# Shaping an antibody against glutaredoxin

The target is a glutaredoxin from Gammaproteobacteria: MNSKTLLLYSGDGCHLCDQAKDIVFQVLPADWRLEEISIRGVPELEARYGVRIPVIAIAGGEEKGWPFTAGQVRKMVGMSEA

The starting binder is an antibody Fv: VH: QVQLVQSGAEVKKPGSSVKVSCKASGGTISIDQMSWVRQAPGQGLEWMGWIVPELGKTNYAQKFQGRVIITADESSNTAYMELNSLKSEDTAVYYCAKSQIIDLRNKGGYIPLPIDIWGQGTMVTVSS VL: DIVLTQTPLSLPVSLGDQASISCRSSQSLVDSNGNNQLHWYLQKPGQSPKLLIYKASKRFSGVPDRFSGSGSGTDFTLKISRVEAEDLGVYFCSQTLNNDTITFGAGTKLELK

Computed backbone of the complex, before any changes:
Amino acid sequence: MNSKTLLLYSGDGCHLCDQAKDIVFQVLPADWRLEEISIRGVPELEARYGVRIPVIAIAGGEEKGWPFTAGQVRKMVGMSEA
Amino acid sequence: QVQLVQSGAEVKKPGSSVKVSCKASGGTISIDQMSWVRQAPGQGLEWMGWIVPELGKTNYAQKFQGRVIITADESSNTAYMELNSLKSEDTAVYYCAKSQIIDLRNKGGYIPLPIDIWGQGTMVTVSS
Amino acid sequence: DIVLTQTPLSLPVSLGDQASISCRSSQSLVDSNGNNQLHWYLQKPGQSPKLLIYKASKRFSGVPDRFSGSGSGTDFTLKISRVEAEDLGVYFCSQTLNNDTITFGAGTKLELK
Repeated sequence: MNSKTLLLYSGDGCHLCDQAKDIVFQVLPADWRLEEISIRGVPELEARYGVRIPVIAIAGGEEKGWPFTAGQVRKMVGMSEA
Repeated sequence: QVQLVQSGAEVKKPGSSVKVSCKASGGTISIDQMSWVRQAPGQGLEWMGWIVPELGKTNYAQKFQGRVIITADESSNTAYMELNSLKSEDTAVYYCAKSQIIDLRNKGGYIPLPIDIWGQGTMVTVSS
Repeated sequence: DIVLTQTPLSLPVSLGDQASISCRSSQSLVDSNGNNQLHWYLQKPGQSPKLLIYKASKRFSGVPDRFSGSGSGTDFTLKISRVEAEDLGVYFCSQTLNNDTITFGAGTKLELK
């Protein structure tokens, strides 16, 4: 996991996950990578995130579940860069 | 902020080749989709192709298949577009442009986002 | 190949006018997720293009709210509610259906009367 990677935990038919991706696209710095991780078929992820998706996270760091704002995402990735 | 800086203007003769460079700063091209788009004087935008360096994938517009080669050098953070067998109608400004991608980690593949950063353009003039 | 047809090709305005630009696609731009993969760019004189609207109606970061996009399927519209001097330039629609190829409309030049 690179220190400039934002994870998005998602699932099938997740309309809110589309909204999350739009927010991320608006504010994610261009040197950051967005990785989408489907929780379907992964029991540990389903247990942890199943009712919480979309969830954004930095590996070894902060998680933020829906709802979240562009400002909250910007702060999350800006704090990790500092 | 990520910036794309392209090599300088070139004047070429018909039948020759041109290779335009596009160096990224403030980010890495390895994790992006890097497109090349040209604009003939007074004309619209024409997509030529893209490369995703991390995946080793290219795709070219049918019009340019066989004449264009898009490459990337990750160590210098630079993308290249080479156009061969130049004709006068290849006279244009050539832009590099980038999109962020969404890596589909446990499904494989990727989804490109819309182009959001463009280089300054490189004028290539093809004349006798 | 997907063809995008913009109208008008030239749109003379006075500052403060409302402006409307059309983009028509030769085939539907709705992807399998229900998103319209139609985007709008502005190229100001002497500059590179910049993203304004993506997925037909979503304003990109930093784009003023006087810009709005609408439409679905094959017919799309970009509107400017009150034209300012910084809005002058050439507007392009673009499509990214299927994540393989990119095409652009011919452009609409927004210019002063």

Binder residues are marked HC (heavy chain) or LC (light chain), and unmarked residues belong to the target. Numbering runs sequentially along each chain.

The site includes a target strand carrying Arg33 to Ser38, a helix carrying Asp22 and Phe25, and the loop between them. The binder's CDR-H3 pairs with the strand, backbone to backbone, while CDR-L2 meets the helix. Nothing here is measured in a lab: the structures are computed, and each effect is judged by how a prediction model rates the interface. Every round edits the best design so far and is compared with it.

## CDR-H3 and its surroundings

What happens with HC G27R + Q100L, in CDR-H1 and CDR-H3? Predicted binding is far weaker. In the starting design, HC Gly27 only grazes Asp31, while HC Gln100 hydrogen bonds to the backbone of Leu28. A leucine side chain cannot make that bond, and arginine may not fit where glycine does. The variant has no reliable modelled pose, however, and either edit could be responsible.

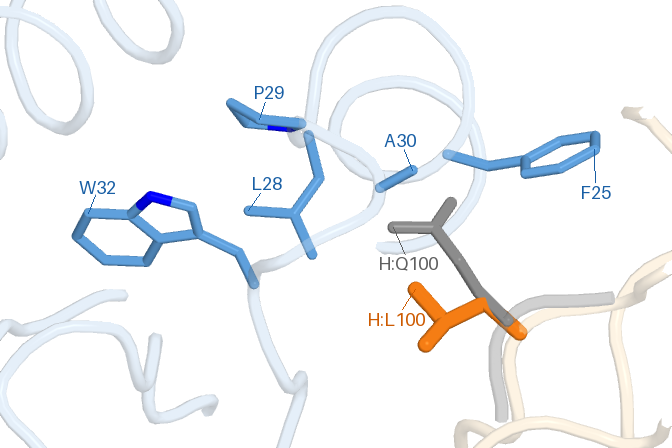
HC Q100L is overlaid on the earlier pose near Phe25, Leu28, Pro29, Ala30 and Trp32, with the old side chain gray, the new one orange and target residues blue. In every panel, a dashed line is a polar contact in that particular model; a bond that most other predictions lack is treated as absent in the text.

How does the CDR-H3 edit HC I102L fare? It is predicted to weaken binding greatly. HC Ile102 rests against Leu34 on the strand, and with leucine the complex cannot be placed with confidence. Since the two side chains are equally large and both hydrophobic, shape probably matters: isoleucine branches next to the backbone and favors an extended conformation.

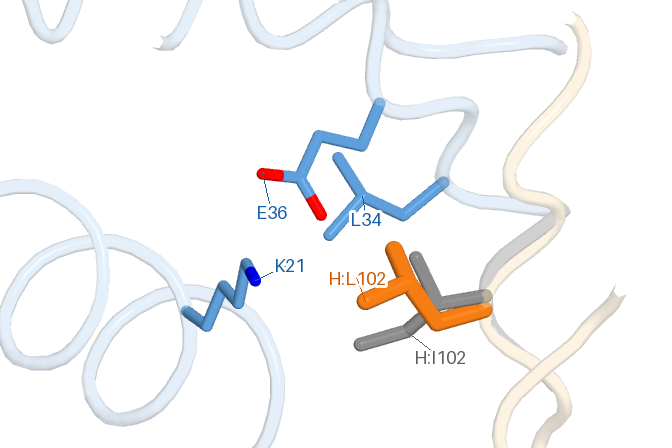
HC I102L is shown with Lys21, Leu34 and Glu36.

What about HC G26N + P114F, in CDR-H1 and CDR-H3? The pair underperforms by a wide margin in silico. HC Gly26 lightly brushes Asp31, and HC Pro114 lies against Phe25. Glycine and proline both have unusual backbone preferences, so replacing either might distort a loop, but there is no dependable pose to confirm this.

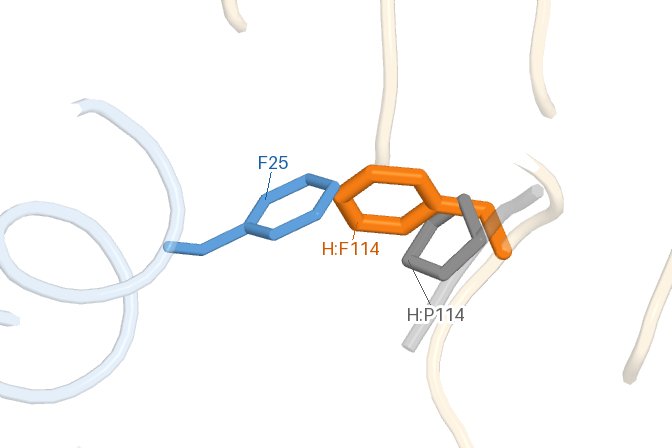
HC P114F is overlaid on the earlier pose beside Phe25.

Does HC I102V + R105Y change how CDR-H3 performs? Predicted binding is weaker, and the new contacts are uncertain. Valine shortens the side chain facing Leu34. HC Arg105 forms a salt bridge with Glu35, leans on Ile37 and pairs its backbone with Glu36, and tyrosine cannot supply its charge. Either loss could account for the result.

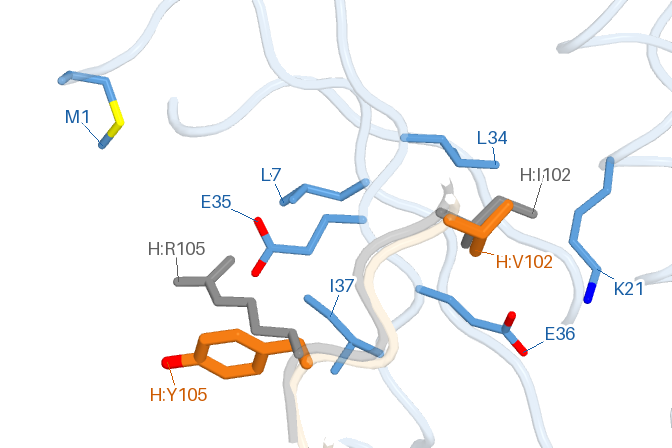
HC I102V + R105Y is shown with target residues including Leu34, Glu35, Glu36 and Ile37.

What does HC D116N do at the base of CDR-H3? It is predicted to strengthen binding and gives a new best design so far. HC Asp116 sits against Phe25, whereas asparagine hardly reaches it. Meanwhile, HC Gln100 gains contact with Ala30 and a hydrogen bond to the Trp32 backbone. Removing a charge beside an aromatic ring may lower the cost of shedding water and help the loop settle.

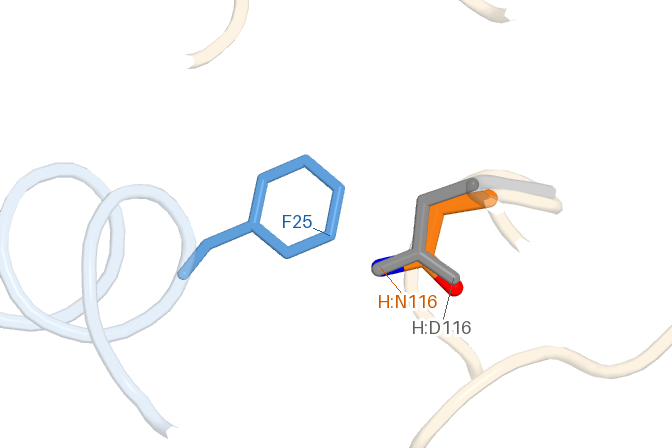
HC D116N is shown beside Phe25.

## Around the target's helix, loop and strand

How much does LC S61G, in CDR-L2, matter? Predicted binding is about the same, and the edit is not kept. Glycine loses serine's packing against Gln26 but retains the hydrogen bond to it. That bond comes from the binder's backbone, which may explain why the side chain is dispensable.

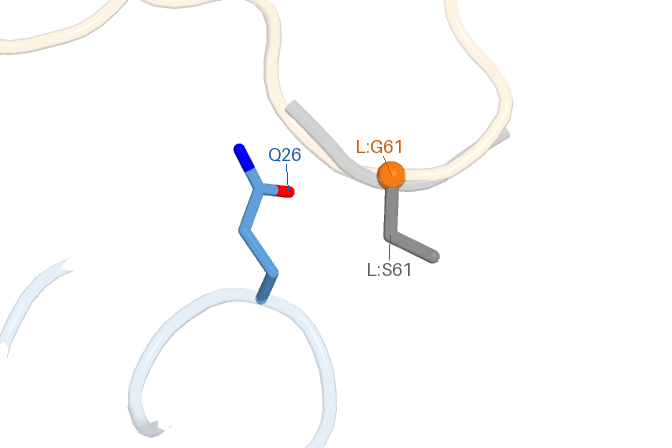
LC S61G is shown beside Gln26.

What follows from HC Q100R + D103I, both in CDR-H3? Predicted binding is far stronger, and both edits are carried forward. HC Arg100 keeps glutamine's hydrogen bonds to the Pro29 and Trp32 backbones and also reaches that of Leu28. Its packing shifts from Ala30 to Leu28 and Leu34. Arginine's long side chain, tipped with hydrogen bond donors, suits a loop lined with carbonyl oxygens.

HC Ile103 gives up aspartate's salt bridge with Arg33 but also removes a negative charge beside Glu35, and the backbone pairing with Leu34 and Glu36 survives. A neutral, strand-favoring residue plausibly fits better here, although this round cannot divide the credit between the edits.

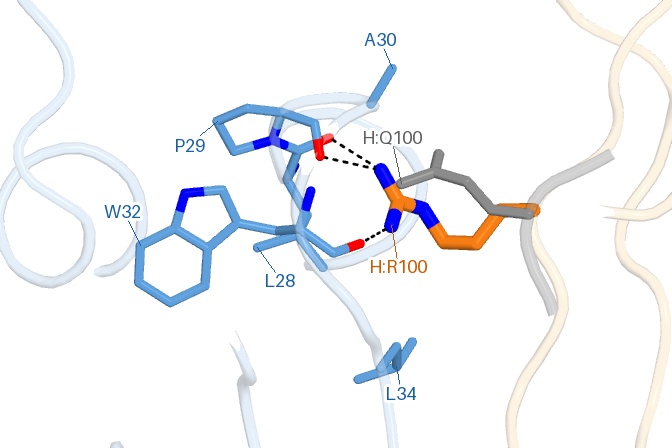
HC Q100R is shown with Leu28, Pro29, Ala30, Trp32 and Leu34.

Does HC V52I + E54D in CDR-H2 make a difference? The pair performs about the same in silico and is set aside. Neither valine nor isoleucine at HC 52 holds a contact with the target, and the shorter HC Asp54 forms the same salt bridge with Arg33 as glutamate does.

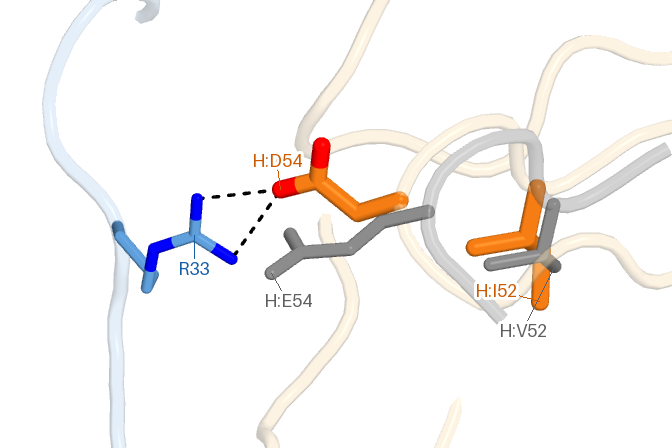
HC V52I + E54D is shown with Arg33.

What if CDR-H3 takes HC R100W + R105N? This is predicted to weaken binding sharply. HC Trp100 lies against Val24, Phe25, Leu28, Pro29 and Ala30, but loses arginine's hydrogen bonds to the loop backbone. HC Asn105 keeps the pairing with Glu36 and the contact with Ile37, while the salt bridge to Glu35 becomes a hydrogen bond. The added packing apparently cannot make up for the combined polar losses.

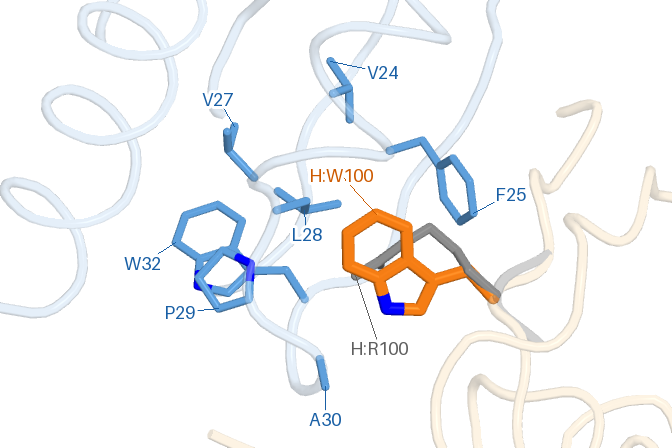
HC R100W is shown with target residues including Val24, Phe25, Leu28, Pro29 and Ala30.

Where does HC V52I + LC T101I, in CDR-H2 and CDR-L3, lead? Predicted binding is essentially unchanged, so neither edit is kept. That fits their locations, since neither position has a lasting contact with the target before or after.

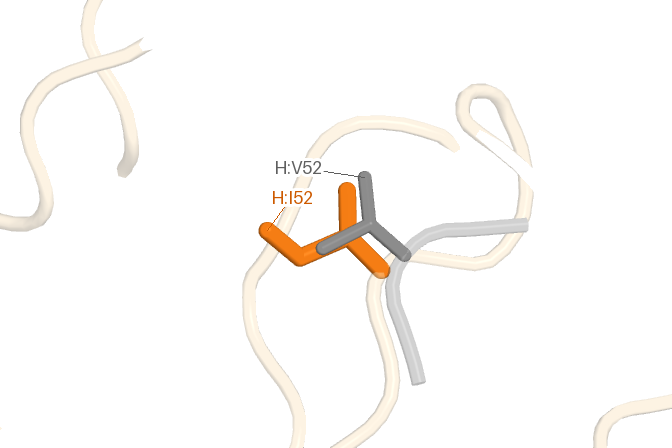
HC V52I is shown with no target residue close enough to draw.

## Arg33 and the rim of the interface

What does HC E54D do alone? It leaves predicted binding about level and is not adopted. The salt bridge with Arg33 persists, suggesting that this flexible target side chain can accommodate an acid of either length.

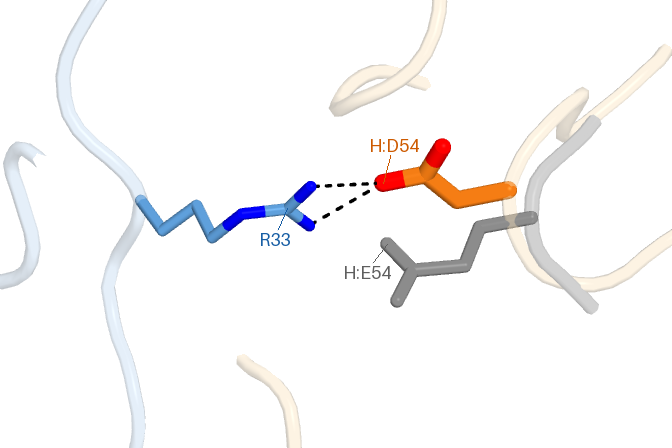
HC E54D is shown beside Arg33.

And how about HC E54D + Y110I, which adds a CDR-H3 edit? The pair outperforms the best design so far in silico and replaces it. HC Asp54 still pairs with Arg33, and HC 110 has no stable target contact as either residue. Elsewhere, the HC Ile31 backbone gains a hydrogen bond to Arg33. HC Arg100 stops packing against Leu28, and it and HC Ile102 take over contact with Phe25 from HC Pro114 and HC Asn116.

Because HC E54D alone is neutral, the gain appears to need HC Y110I, perhaps through a change in loop shape. Whether it also needs the aspartate is untested.

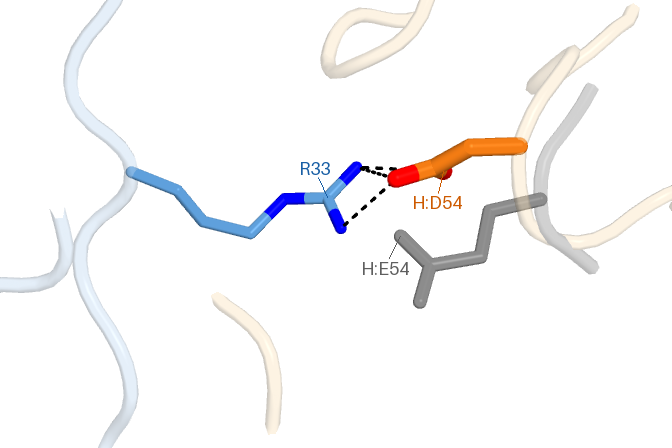
HC E54D, one of this round's edits, is shown with Arg33.

What is the effect of HC I101V in CDR-H3? Predicted binding is weaker. HC Ile101 only skims Phe25, Arg33 and Leu34, and valine retains just the light contact with Leu34. HC Arg100 and HC Ile102 also lose Phe25, while HC Pro114 returns to it. The extra carbon of isoleucine may therefore help to position its neighbors.

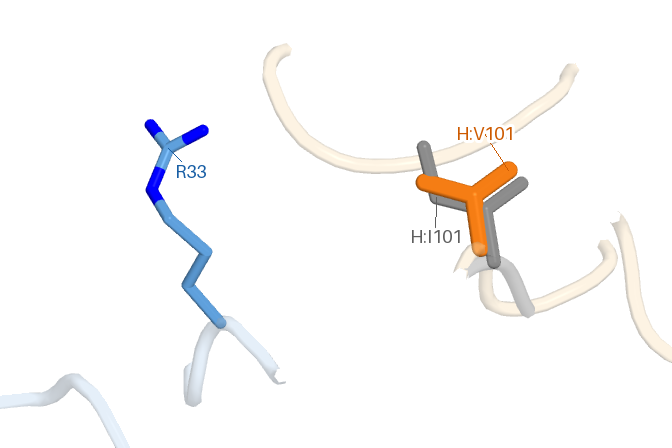
HC I101V is shown near Arg33.

How do CDR-H1 and CDR-H2 respond to HC I31M + D54I? The variant underperforms in silico. HC Ile31 fits against Asp31, Trp32 and Arg33, whereas methionine keeps only the packing with Arg33. HC Ile54 loses the salt bridge and makes no consistent contact in its place. Both edits thin out the same patch, so their effects cannot be separated.

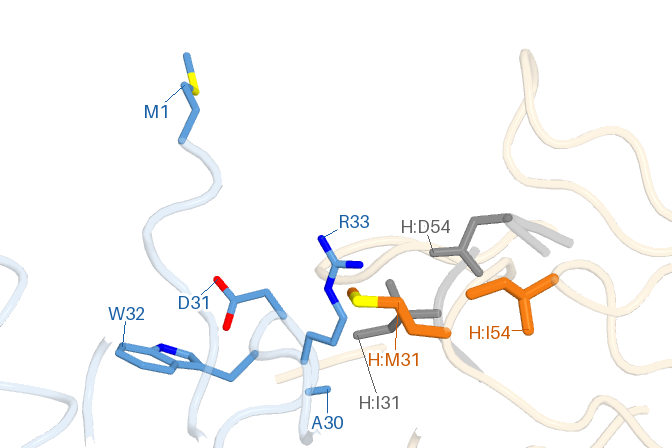
HC I31M + D54I is shown with Met1, Ala30, Asp31, Trp32 and Arg33.

What comes of HC L55Y + LC K58H, in CDR-H2 and CDR-L2? Together they are predicted to weaken binding. Tyrosine loses the faint contact of HC Leu55 with Arg33. On the helix, LC His58 offers Asp22 a hydrogen bond in place of lysine's salt bridge, and LC Asn35 loses its bond to Asp18. Mostly neutral histidine may suit this acidic surface less well, though the HC edit could contribute too.

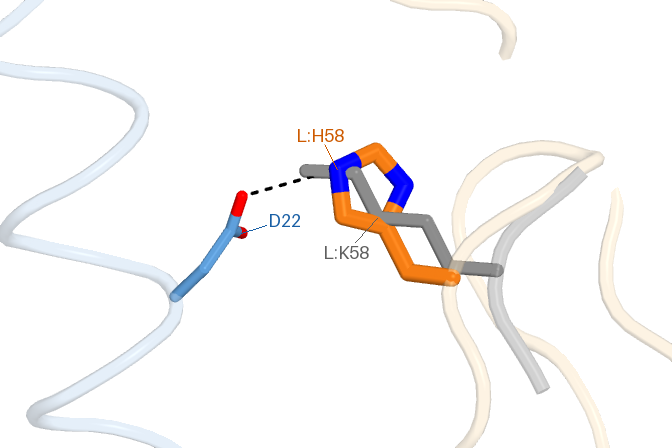
LC K58H is shown beside Asp22.

Does HC S30G in CDR-H1 shift anything? Predicted binding stays about the same, and serine is retained. Both residues make only glancing contact with Arg33. The hydrogen bond from the HC Ile31 backbone to Arg33 disappears, which suggests that it contributes little by itself.

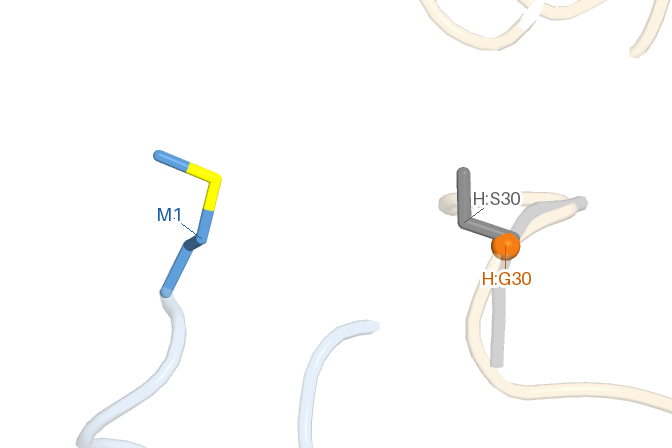
HC S30G is shown near Met1.

What about HC S30G + LC G34S, which brings in CDR-L1? The pair roughly matches the best design so far in silico and is not kept. HC Gly30 drifts out of contact with Arg33, while LC Ser34 just reaches His15, which glycine does not. Both positions seem peripheral to the interface.

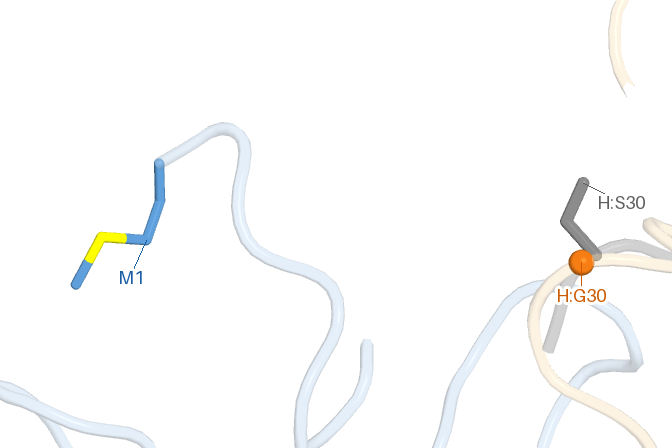
HC S30G, one of this round's edits, is shown with Met1.

How does HC S30R + D54S fare in CDR-H1 and CDR-H2? Predicted binding is weaker. Where serine only brushes Arg33, HC Arg30 brings a like charge close to it, and HC Ser54 gives up the salt bridge. Added repulsion, lost attraction or both could explain the drop.

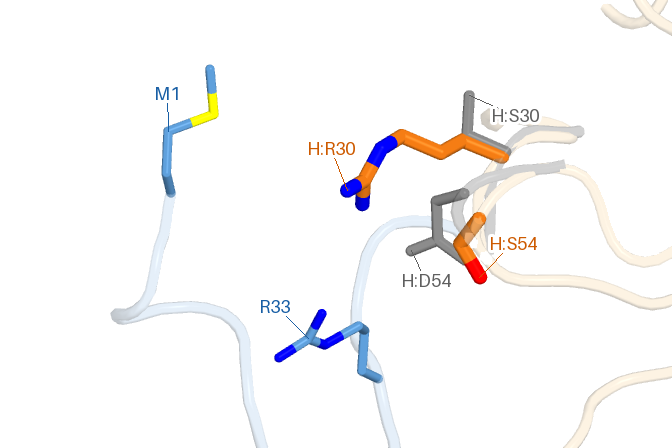
HC S30R + D54S is shown with Met1 and Arg33.

## The whole interface

The best design overall carries HC E54D + Q100R + D103I + Y110I + D116N, and its predicted binding is far stronger than that of the start, with a confidently modelled interface.

Its sequence is: VH: QVQLVQSGAEVKKPGSSVKVSCKASGGTISIDQMSWVRQAPGQGLEWMGWIVPDLGKTNYAQKFQGRVIITADESSNTAYMELNSLKSEDTAVYYCAKSRIIILRNKGGIIPLPINIWGQGTMVTVSS VL: DIVLTQTPLSLPVSLGDQASISCRSSQSLVDSNGNNQLHWYLQKPGQSPKLLIYKASKRFSGVPDRFSGSGSGTDFTLKISRVEAEDLGVYFCSQTLNNDTITFGAGTKLELK

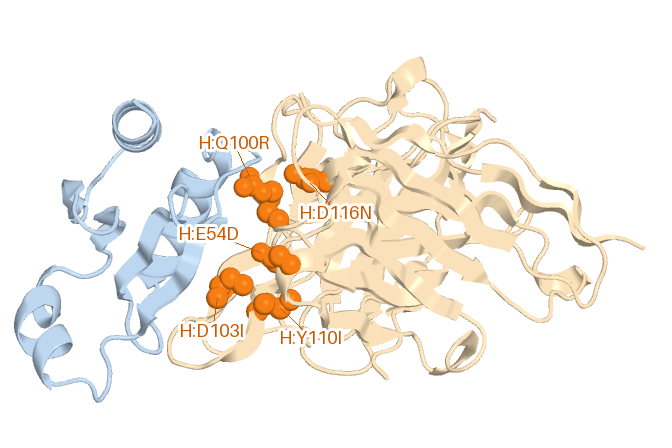
The final complex is shown with the target pale blue, the binder pale orange and the side chains that differ from the start as orange spheres.

The predictions favor a CDR-H3 that pairs with the target strand through the backbones of HC 103 and HC 105. In the best design, HC Arg100 donates hydrogen bonds to the target loop, HC Ile103 lies uncharged beside Glu35, and HC Arg105 supplies the opposite charge to that acid, although these choices are tested only in paired edits. Isoleucine is preferred at HC 101 and at HC 102, which meets Lys21, Phe25 and Leu34.

Around this core, the predictions favor an acid of either length at HC 54 facing Arg33, isoleucine at HC 31 against the adjoining loop, and lysine at LC 58 facing Asp22. They argue against adding positive charge near Arg33, trading the hydrogen bonds of HC 100 for hydrophobic bulk, and assuming that similar hydrophobic side chains are interchangeable within CDR-H3.